# Swapping residues in a nanobody against a START-like domain-containing protein

The target was a START-like domain-containing protein from Spirosomataceae.

Target sequence: MTKHKFVTEFPFKTSPKVLFNYINSAGGLQQWFANHVSIDSDQNYIFEWDETLHKATHVSRPGKSARFDFLDADEGNSLEFKLILGELDGSTYLRISDTSDNDDDDELQDLWEGLISDLKDIVGG

Starting nanobody, numbered sequentially along the chain: QVQLVESGGGLVQAGGSLRLSCVVSGSISKHATMGWYRQAPGKQRELVAAIRSSGKTKYVDSVKGRFTISKDNAKKTVYLQMNSLKPEDTADYFCNLNLGILNLNEVWGQGTQVTVSS

Structure prediction before any mutation:
């Protein structure tokens, strides 16, 4: 089954530096994205949702992006956060790429809006 | 470990009603999607209804207008109200939880049998 790539963007008032910490660190991700986040000795991220652990490899471009490739048995799931400066309004945009078997874009948009609302409450917009 | 326990299945005459319940134990993400699936003998499991954390719902066409999914967050329970039941609705009904994003964390209940006699 071919994986589906879902892409969405959200504007933020906060600086790219502040926002990057929330997408590229265990402590930051733990505040909005997963119930618990840790990093193992091989520098893989360990995410916990619903009392289940998921391991992902991690690659970042400092100040620009963070990518996670999940190592679960259902291979090919990935997540990328990318910071984009809006030329017209000077806002920082967060681009999210969510690759998985879920091909319901309306559902995914709704779910990401909920998560991003939590993040905006933390970072002040 | 998160567990899902279904109840409310049984034998019912066509045109009748049943209400299924799914109780969640454990700690779950507030953004999880919950739903009901069903599987008739010899068929693949199919989505019946889902409810997102936002409250938005989704139904397979064959049950629209007859079935209603709802949830009670305080009781950590998801319901499926099934009205105007038809013999074609006969199946094992399974409660499901998933994160939705990245299609992770699928958790399934053991199922509850619904049999609709003509």
């Amino acid at each position: 089954m071919t994986k589906h790539k879902f892409v969405t963007e959200f504007p933020f008032k906060t600086s790219p530096k502040v926002l990057f910490n929330y997408i590229n660190s265990a402590g930051g991700l733990q505040q909005w994205f997963a119930n618990h986040v840790s990093i193992d000795s091989d520098q893989n991220y360990i995410f916990e949702w619903d009392e289940t652990l998921h391991k992902a490899t991690h690659v970042s471009r400092p100040g620009k992006s963070a990518r996670f490739d999940f190592l679960d048995a259902d291979e090919g799931n990935s997540l990328e956060f990318k910071l984009i400066l809006g030329e017209l309004d000077g806002s920082t945009y967060l681009r999210i790429s969510d690759t998985s078997d879920n091909d319901d874009d309306d559902e995914l948009q709704d779910l990401w809006e909920g998560l991003i609302s939590d993040l905006k409450d933390i970072v002040g917009g | 470990q998160v567990q899902l326990v279904e109840s409310g299945g049984g034998l019912v005459q066509a045109g009748g009603s049943l209400r299924l319940s799914c109780v969640v134990s454990g700690s779950i993400s507030k953004h999880a999607t919950m739903g009901w699936y069903r599987q008739a003998p010899g068929k693949q499991r199919e989505l019946v209804a889902a409810i997102r954390s936002s409250g938005k719902t989704k139904y397979v066409d064959s049950v629209k207008g007859r079935f209603t999914i709802s949830k009670d967050n305080a009781k950590k329970t998801v319901y499926l109200q099934m009205n105007s039941l038809k013999p074609e609705d006969t199946a094992d009904y399974f409660c499901n939880l998933n994160l939705g994003i990245l299609n992770l964390n699928e958790v399934w209940g053991q199922g509850t049998q619904v049999t609709v006699s003509s």

All structures and binding outcomes here were computed, not measured.

## Trial 1: p.Ser27Gly

When p.Ser27Gly went into the binder, predicted affinity fell. Ser27, in CDR1, had rested against the target's Glu51 and made a backbone hydrogen bond to it. The variant could not be placed reliably, so extra loop flexibility is only a possible cause. The starting design remained the parent, meaning the best so far.

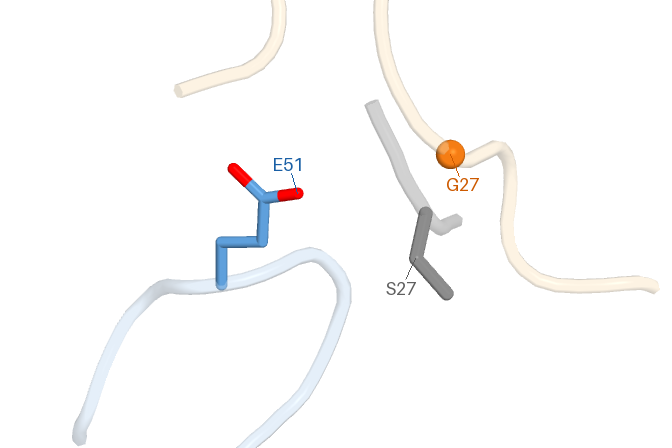
The p.Ser27Gly site beside target Glu51, with the old residue gray, the new one orange and the target blue. Here and below, any dashes link polar atoms that lie close in one sampled model; the discussion ignores those that don't recur across predictions.

## Trial 2: p.Gly100Pro + p.Leu102Phe

The short version for p.Gly100Pro + p.Leu102Phe: better predicted binding. In CDR3, Pro100 kept glycine's backbone hydrogen bond to target Asn102 and added packing against Glu107 and Leu111. Binder Phe102 stayed against target Phe70, Ser78 and Leu79, trading backbone bonds to Asn77 and Asp98 for packing with Asn77 and Ser100. A stiffer loop or a broader nonpolar surface may have helped, and both swaps were kept.

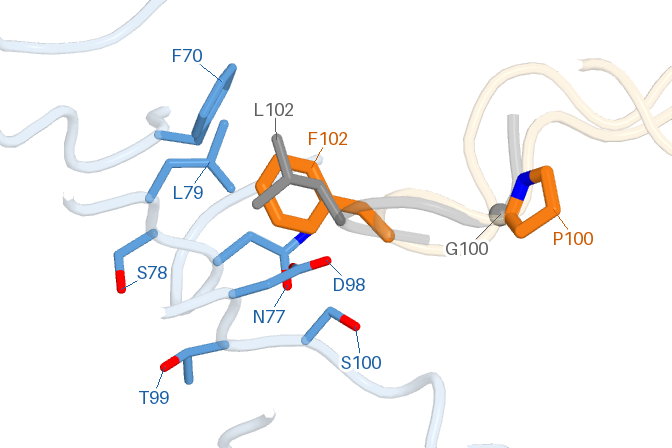
The p.Gly100Pro + p.Leu102Phe sites, with target Phe70, Leu79 and Ser100.

## Trial 3: p.Gly26Ile + p.Ser29Ala + p.Arg52Thr

Predicted binding after p.Gly26Ile + p.Ser29Ala + p.Arg52Thr was much weaker. Arg52, in CDR2, had lain along the target's acidic helix, forming salt bridges with Asp106 and Asp110; threonine reached only Asp110. In CDR1, Ile26 gained packing against target Asp50, while Ala29 lost a backbone bond to it. The blame could not be divided, and all three were dropped.

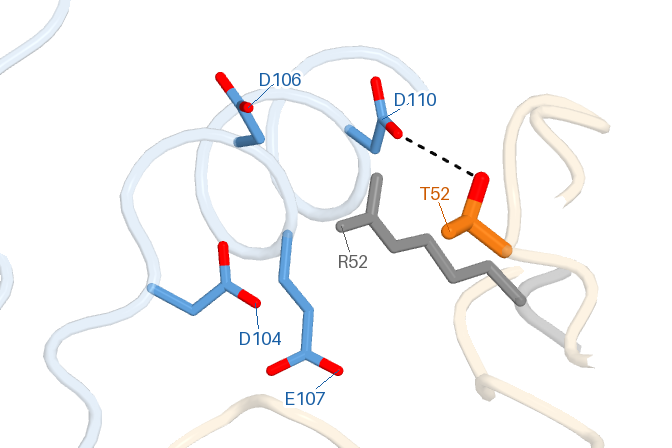
The p.Arg52Thr site, with target Asp106, Glu107 and Asp110.

## Trial 4: p.Ile101Val + p.Asn105Lys

The verdict on p.Ile101Val + p.Asn105Lys was sharply reduced predicted binding. In CDR3, Ile101 had touched target Phe33, Leu79 and Trp112, while binder Asn105 hydrogen-bonded to target His54 and the Trp49 backbone. Shortening one side chain or charging the other could have spoiled the fit, but no dependable structure emerged. The parent stayed.

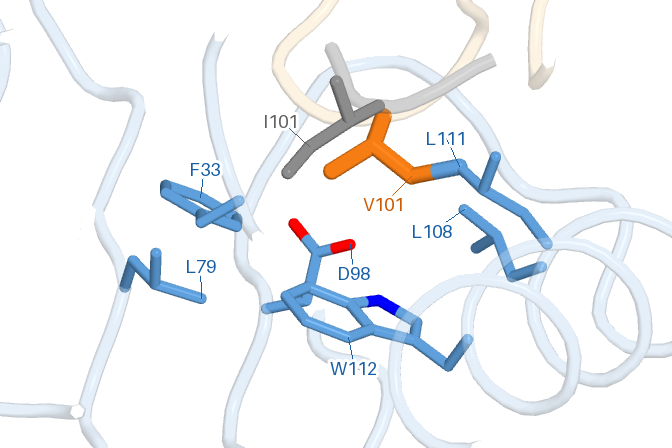
The p.Ile101Val site, with target Phe33, Leu79 and Trp112.

## Trial 5: p.Arg52His

In terms of predicted binding, p.Arg52His was a large step backward from the parent. Histidine only grazed target Asp110, the salt bridges vanished, and binder Ser54 lost its hydrogen bond to that aspartate. Histidine was probably too short to lie along the helix, and it was discarded.

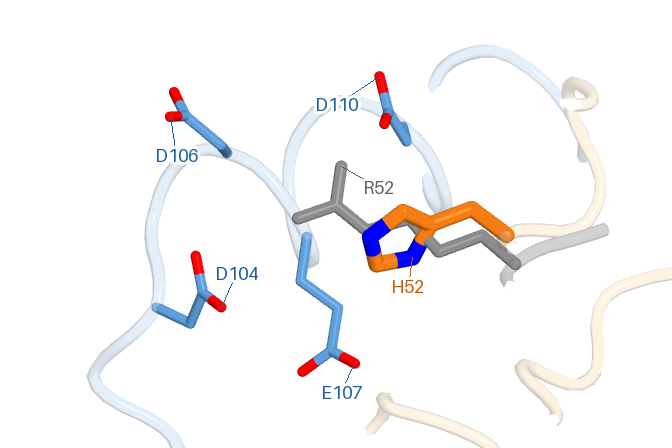
The p.Arg52His site, with target Asp106, Glu107 and Asp110.

## Trial 6: p.Phe102Ile

With p.Phe102Ile, the binder was predicted to be on par with the parent. Isoleucine packed only against target Phe70 but recovered backbone hydrogen bonds to Asn77 and Asp98, perhaps offsetting the lost surface. An aromatic ring seemed optional here, though the parent kept Phe102.

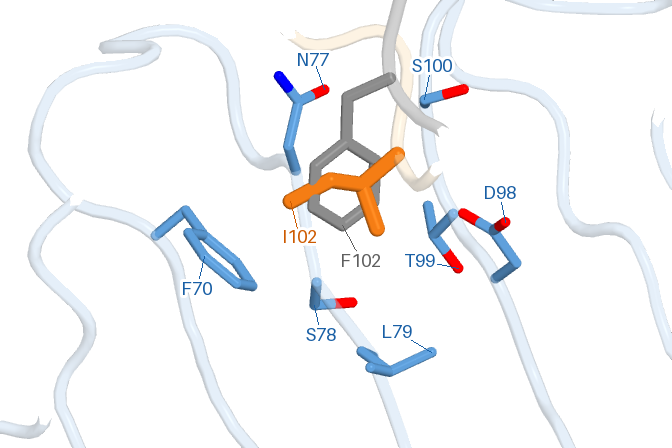
The p.Phe102Ile site, with target Phe70, Asn77 and Asp98.

## Trial 7: p.Arg52Ser + p.Asn103Gly

When p.Arg52Ser + p.Asn103Gly went in, computed affinity fell steeply. Ser52 offered a hydrogen bond to target Asp110 in place of arginine's salt bridges and packing. In CDR3, Gly103 gave up asparagine's hydrogen bond and packing with target Asn102. Either loss could have mattered, and neither swap was kept.

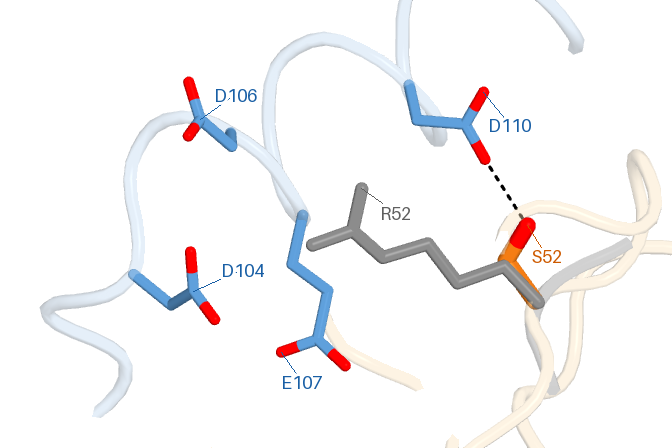
The p.Arg52Ser site, with target Asp106, Glu107 and Asp110.

## Trial 8: p.Ile101Leu

The short version for p.Ile101Leu: binding was predicted to be stronger. Leucine held on to target Phe33 and Leu79 but touched Trp49 instead of Trp112. The two side chains are isomers, so moving the branch point probably gave a better fit to this hydrophobic patch. This became the parent.

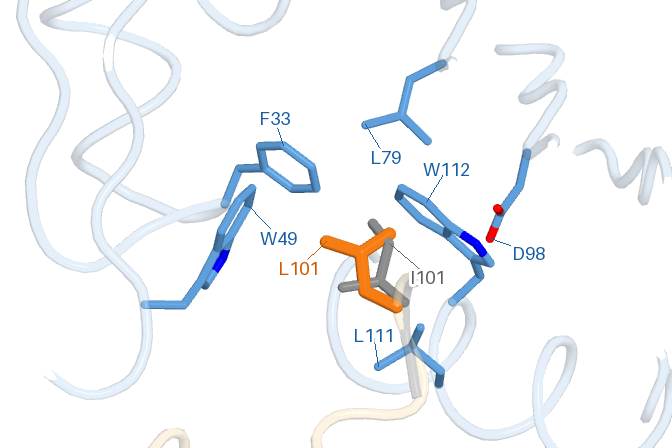
The p.Ile101Leu site, with target Phe33, Trp49, Leu79 and Trp112.

## Trial 9: p.His31Tyr + p.Pro100Gly

Modelled binding after p.His31Tyr + p.Pro100Gly was far weaker. His31, in CDR1, had sat against target Gly114 and Leu115 and hydrogen-bonded to Asp118, while binder Pro100 had met target Glu107 and Leu111. Tyrosine may have crowded the helix, or glycine loosened CDR3, but the variant's placement was too uncertain to tell. Both were dropped.

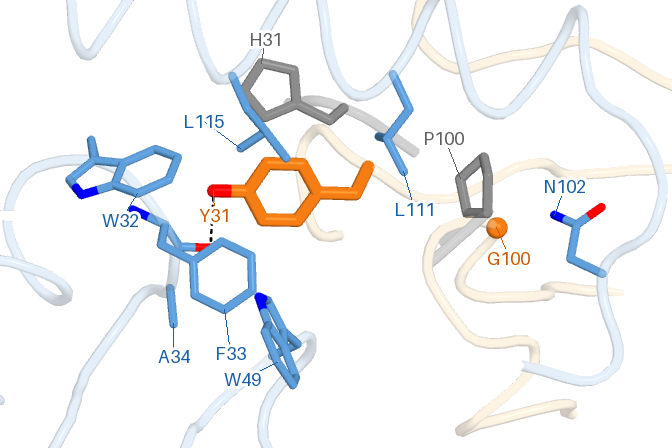
The p.His31Tyr + p.Pro100Gly sites, with target Asn102, Leu111 and Leu115.

## Trial 10: p.Gly26Arg + p.Pro100Met

The verdict on p.Gly26Arg + p.Pro100Met was greatly reduced predicted binding, again without a trustworthy structure. Binder Gly26 had only brushed target Glu51. Losing Pro100 was common to this trial and the previous one, hinting that its rigid ring mattered, although neither isolated it. The parent stood.

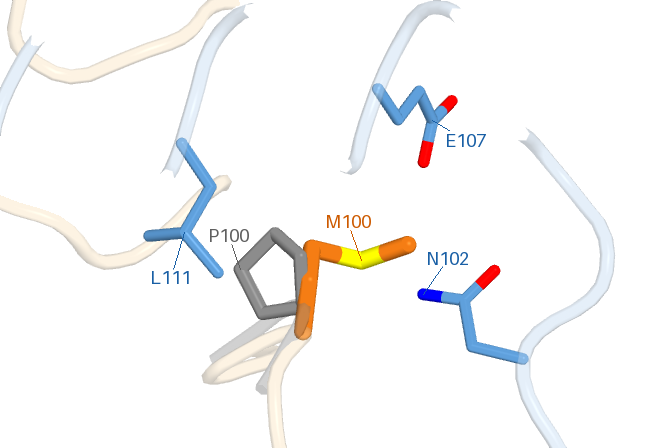
The p.Pro100Met site, with target Asn102, Glu107 and Leu111.

## Trial 11: p.Phe102Thr

For computed binding, p.Phe102Thr was a major step back from the parent. Threonine contacted target Leu79 and Asp98 but missed Phe70, and binder Leu104 came away from target Trp49 and His54. Since isoleucine had been tolerated, the position probably needed nonpolar bulk that small, polar threonine lacked. Phe102 stayed in the binder.

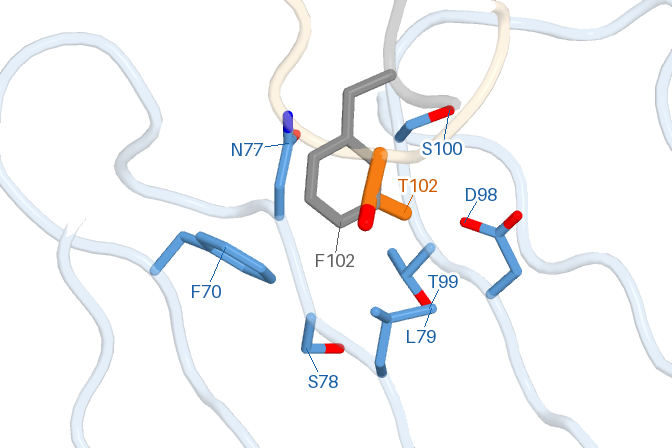
The p.Phe102Thr site, with target Phe70, Leu79 and Asp98.

## Trial 12: p.Arg52Ser

With p.Arg52Ser alone, the design was predicted to be a poorer binder than the parent. Serine hydrogen-bonded to target Asp110 but surrendered arginine's helix packing and its salt bridges to Asp104, Asp106 and Asp110. Binder Lys58 picked up target Asp104, apparently without making up the difference. The swap was dropped.

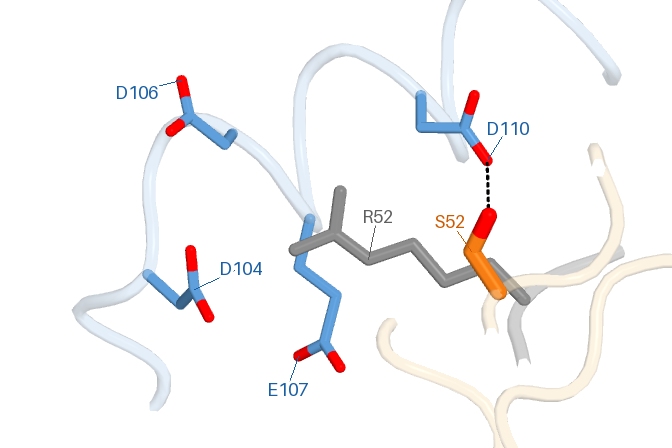
The p.Arg52Ser site, with target Asp104, Asp106 and Asp110.

## Trial 13: p.Arg52Tyr + p.Leu97Gly + p.Asn103Arg

When p.Arg52Tyr + p.Leu97Gly + p.Asn103Arg went in, predicted affinity rose. Tyr52 formed no salt bridges but still lay across target Asp106, Glu107 and Asp110, which histidine, threonine and serine had not managed. That suggested reach mattered more than charge at this position.

Binder Arg103 stayed against target Asn102 and added a salt bridge to Asp103 and a hydrogen bond to the Asp101 backbone. Removing the binder's Leu97 side chain cost only a glancing contact with target Asp50. All three swaps were carried forward, with none individually credited.

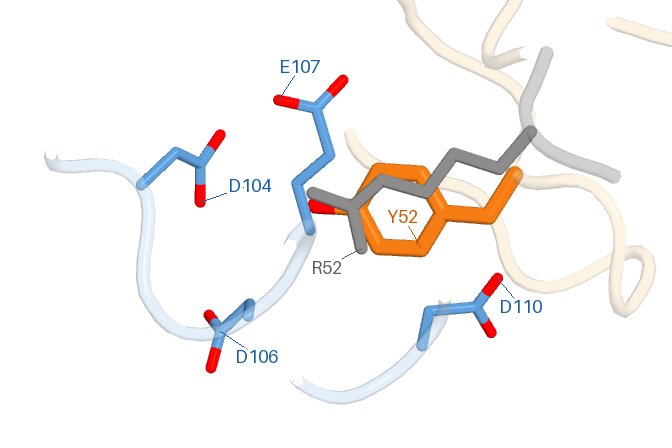
The p.Arg52Tyr site, with target Asp106, Glu107 and Asp110.

## Trial 14: p.Asn98Tyr

The short version for p.Asn98Tyr: better modelled binding. Asn98, in CDR3, had scarcely reached target Glu107, whereas tyrosine both leaned on it and hydrogen-bonded to it. The longer, hydroxyl-tipped side chain plausibly closed a gap beside the helix. This became the parent.

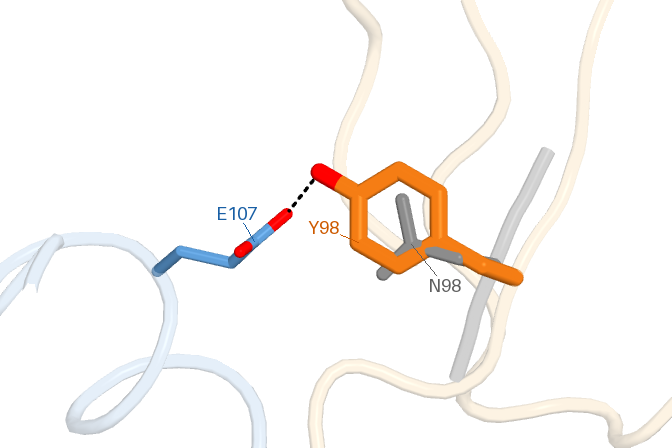
The p.Asn98Tyr site, with target Glu107.

## Trial 15: p.Tyr98Lys + p.Leu101Asp

Expected binding after p.Tyr98Lys + p.Leu101Asp was much weaker. Lys98 formed a salt bridge with target Glu107, but the binder shifted, and its Asp101 lay against target Trp49 and His54, away from Phe33, Leu79 and Leu111. The cost of burying a charge in that oily patch is a reasonable explanation, though the swaps were not separated. Neither was kept.

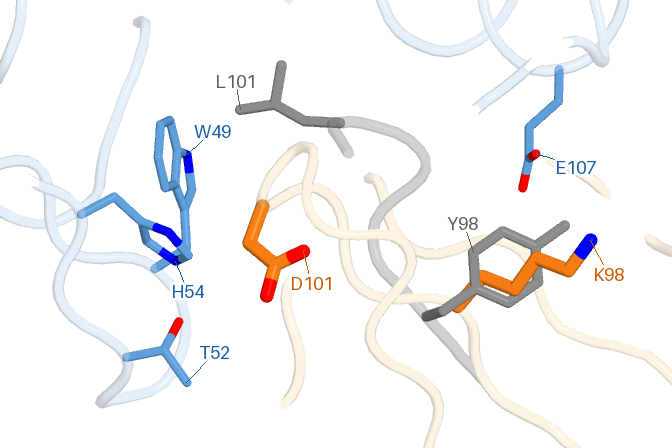
The p.Tyr98Lys + p.Leu101Asp sites, with the old binder overlaid on the new pose beside target Trp49, His54 and Glu107.

## Trial 16: p.Leu104Ser

The verdict on p.Leu104Ser was reduced predicted binding. Leu104, in CDR3, had covered target Trp49 and His54, while serine merely skimmed Asp74. Binder Phe102 also lost target Asn77 and Leu79. Leucine's nonpolar surface probably helped seat the loop, and the parent retained it.

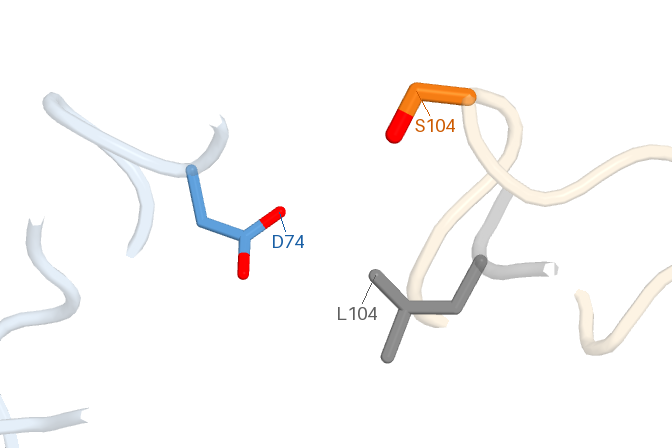
The p.Leu104Ser site, with the old binder overlaid on the new pose beside target Asp74.

## Trial 17: p.His31Arg + p.Ser53Gly

In terms of modelled binding, p.His31Arg + p.Ser53Gly was neither a gain nor a loss. Arg31 replaced histidine's hydrogen bond to target Asp118 with a salt bridge and bonded to the Gly114 backbone. In CDR2, Gly53 lost serine's hydrogen bond to target Asp110, while binder Ser54 gained a backbone bond there. The effects may have cancelled or simply been small, and the parent stayed.

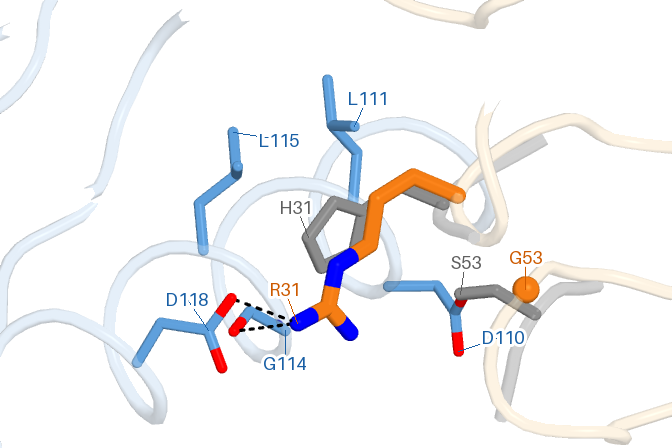
The p.His31Arg + p.Ser53Gly sites, with target Asp110, Gly114 and Asp118.

## The final design

The best design came from trial 14 and was predicted to bind far better than the start, with a confidently modelled interface. It carried p.Arg52Tyr + p.Leu97Gly + p.Asn98Tyr + p.Gly100Pro + p.Ile101Leu + p.Leu102Phe + p.Asn103Arg.

Final sequence: QVQLVESGGGLVQAGGSLRLSCVVSGSISKHATMGWYRQAPGKQRELVAAIYSSGKTKYVDSVKGRFTISKDNAKKTVYLQMNSLKPEDTADYFCNGYLPLFRLNEVWGQGTQVTVSS

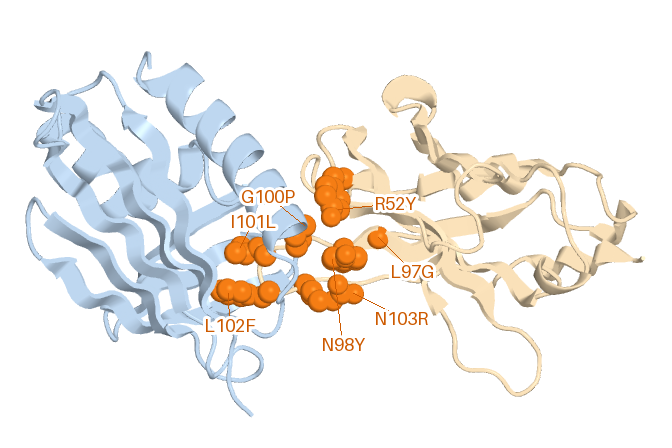
The final complex, with the target pale blue, the binder pale orange and side chains that differ from the start as orange spheres.

## What this target wants from a binder

The predictions favored a hydrophobic CDR3: leucine at 101 against target Phe33, Trp49, Leu79 and Leu111, phenylalanine or isoleucine at 102 against target Phe70, and leucine at 104 against target Trp49 and His54. Proline at binder position 100 and arginine at 103 belonged to improved designs, but neither was tested alone.

Along the target's acidic helix, they favored long side chains that combine packing with polar groups: arginine or tyrosine at binder position 52, and tyrosine at 98. Histidine or arginine at binder position 31 supplied a partner for target Asp118.

The predictions argued against shorter side chains at binder position 52, small polar ones at 102 or 104, and glycine at 27. On the weaker evidence of combined swaps, they also disfavored replacing the binder's Pro100 or putting valine or aspartate at 101.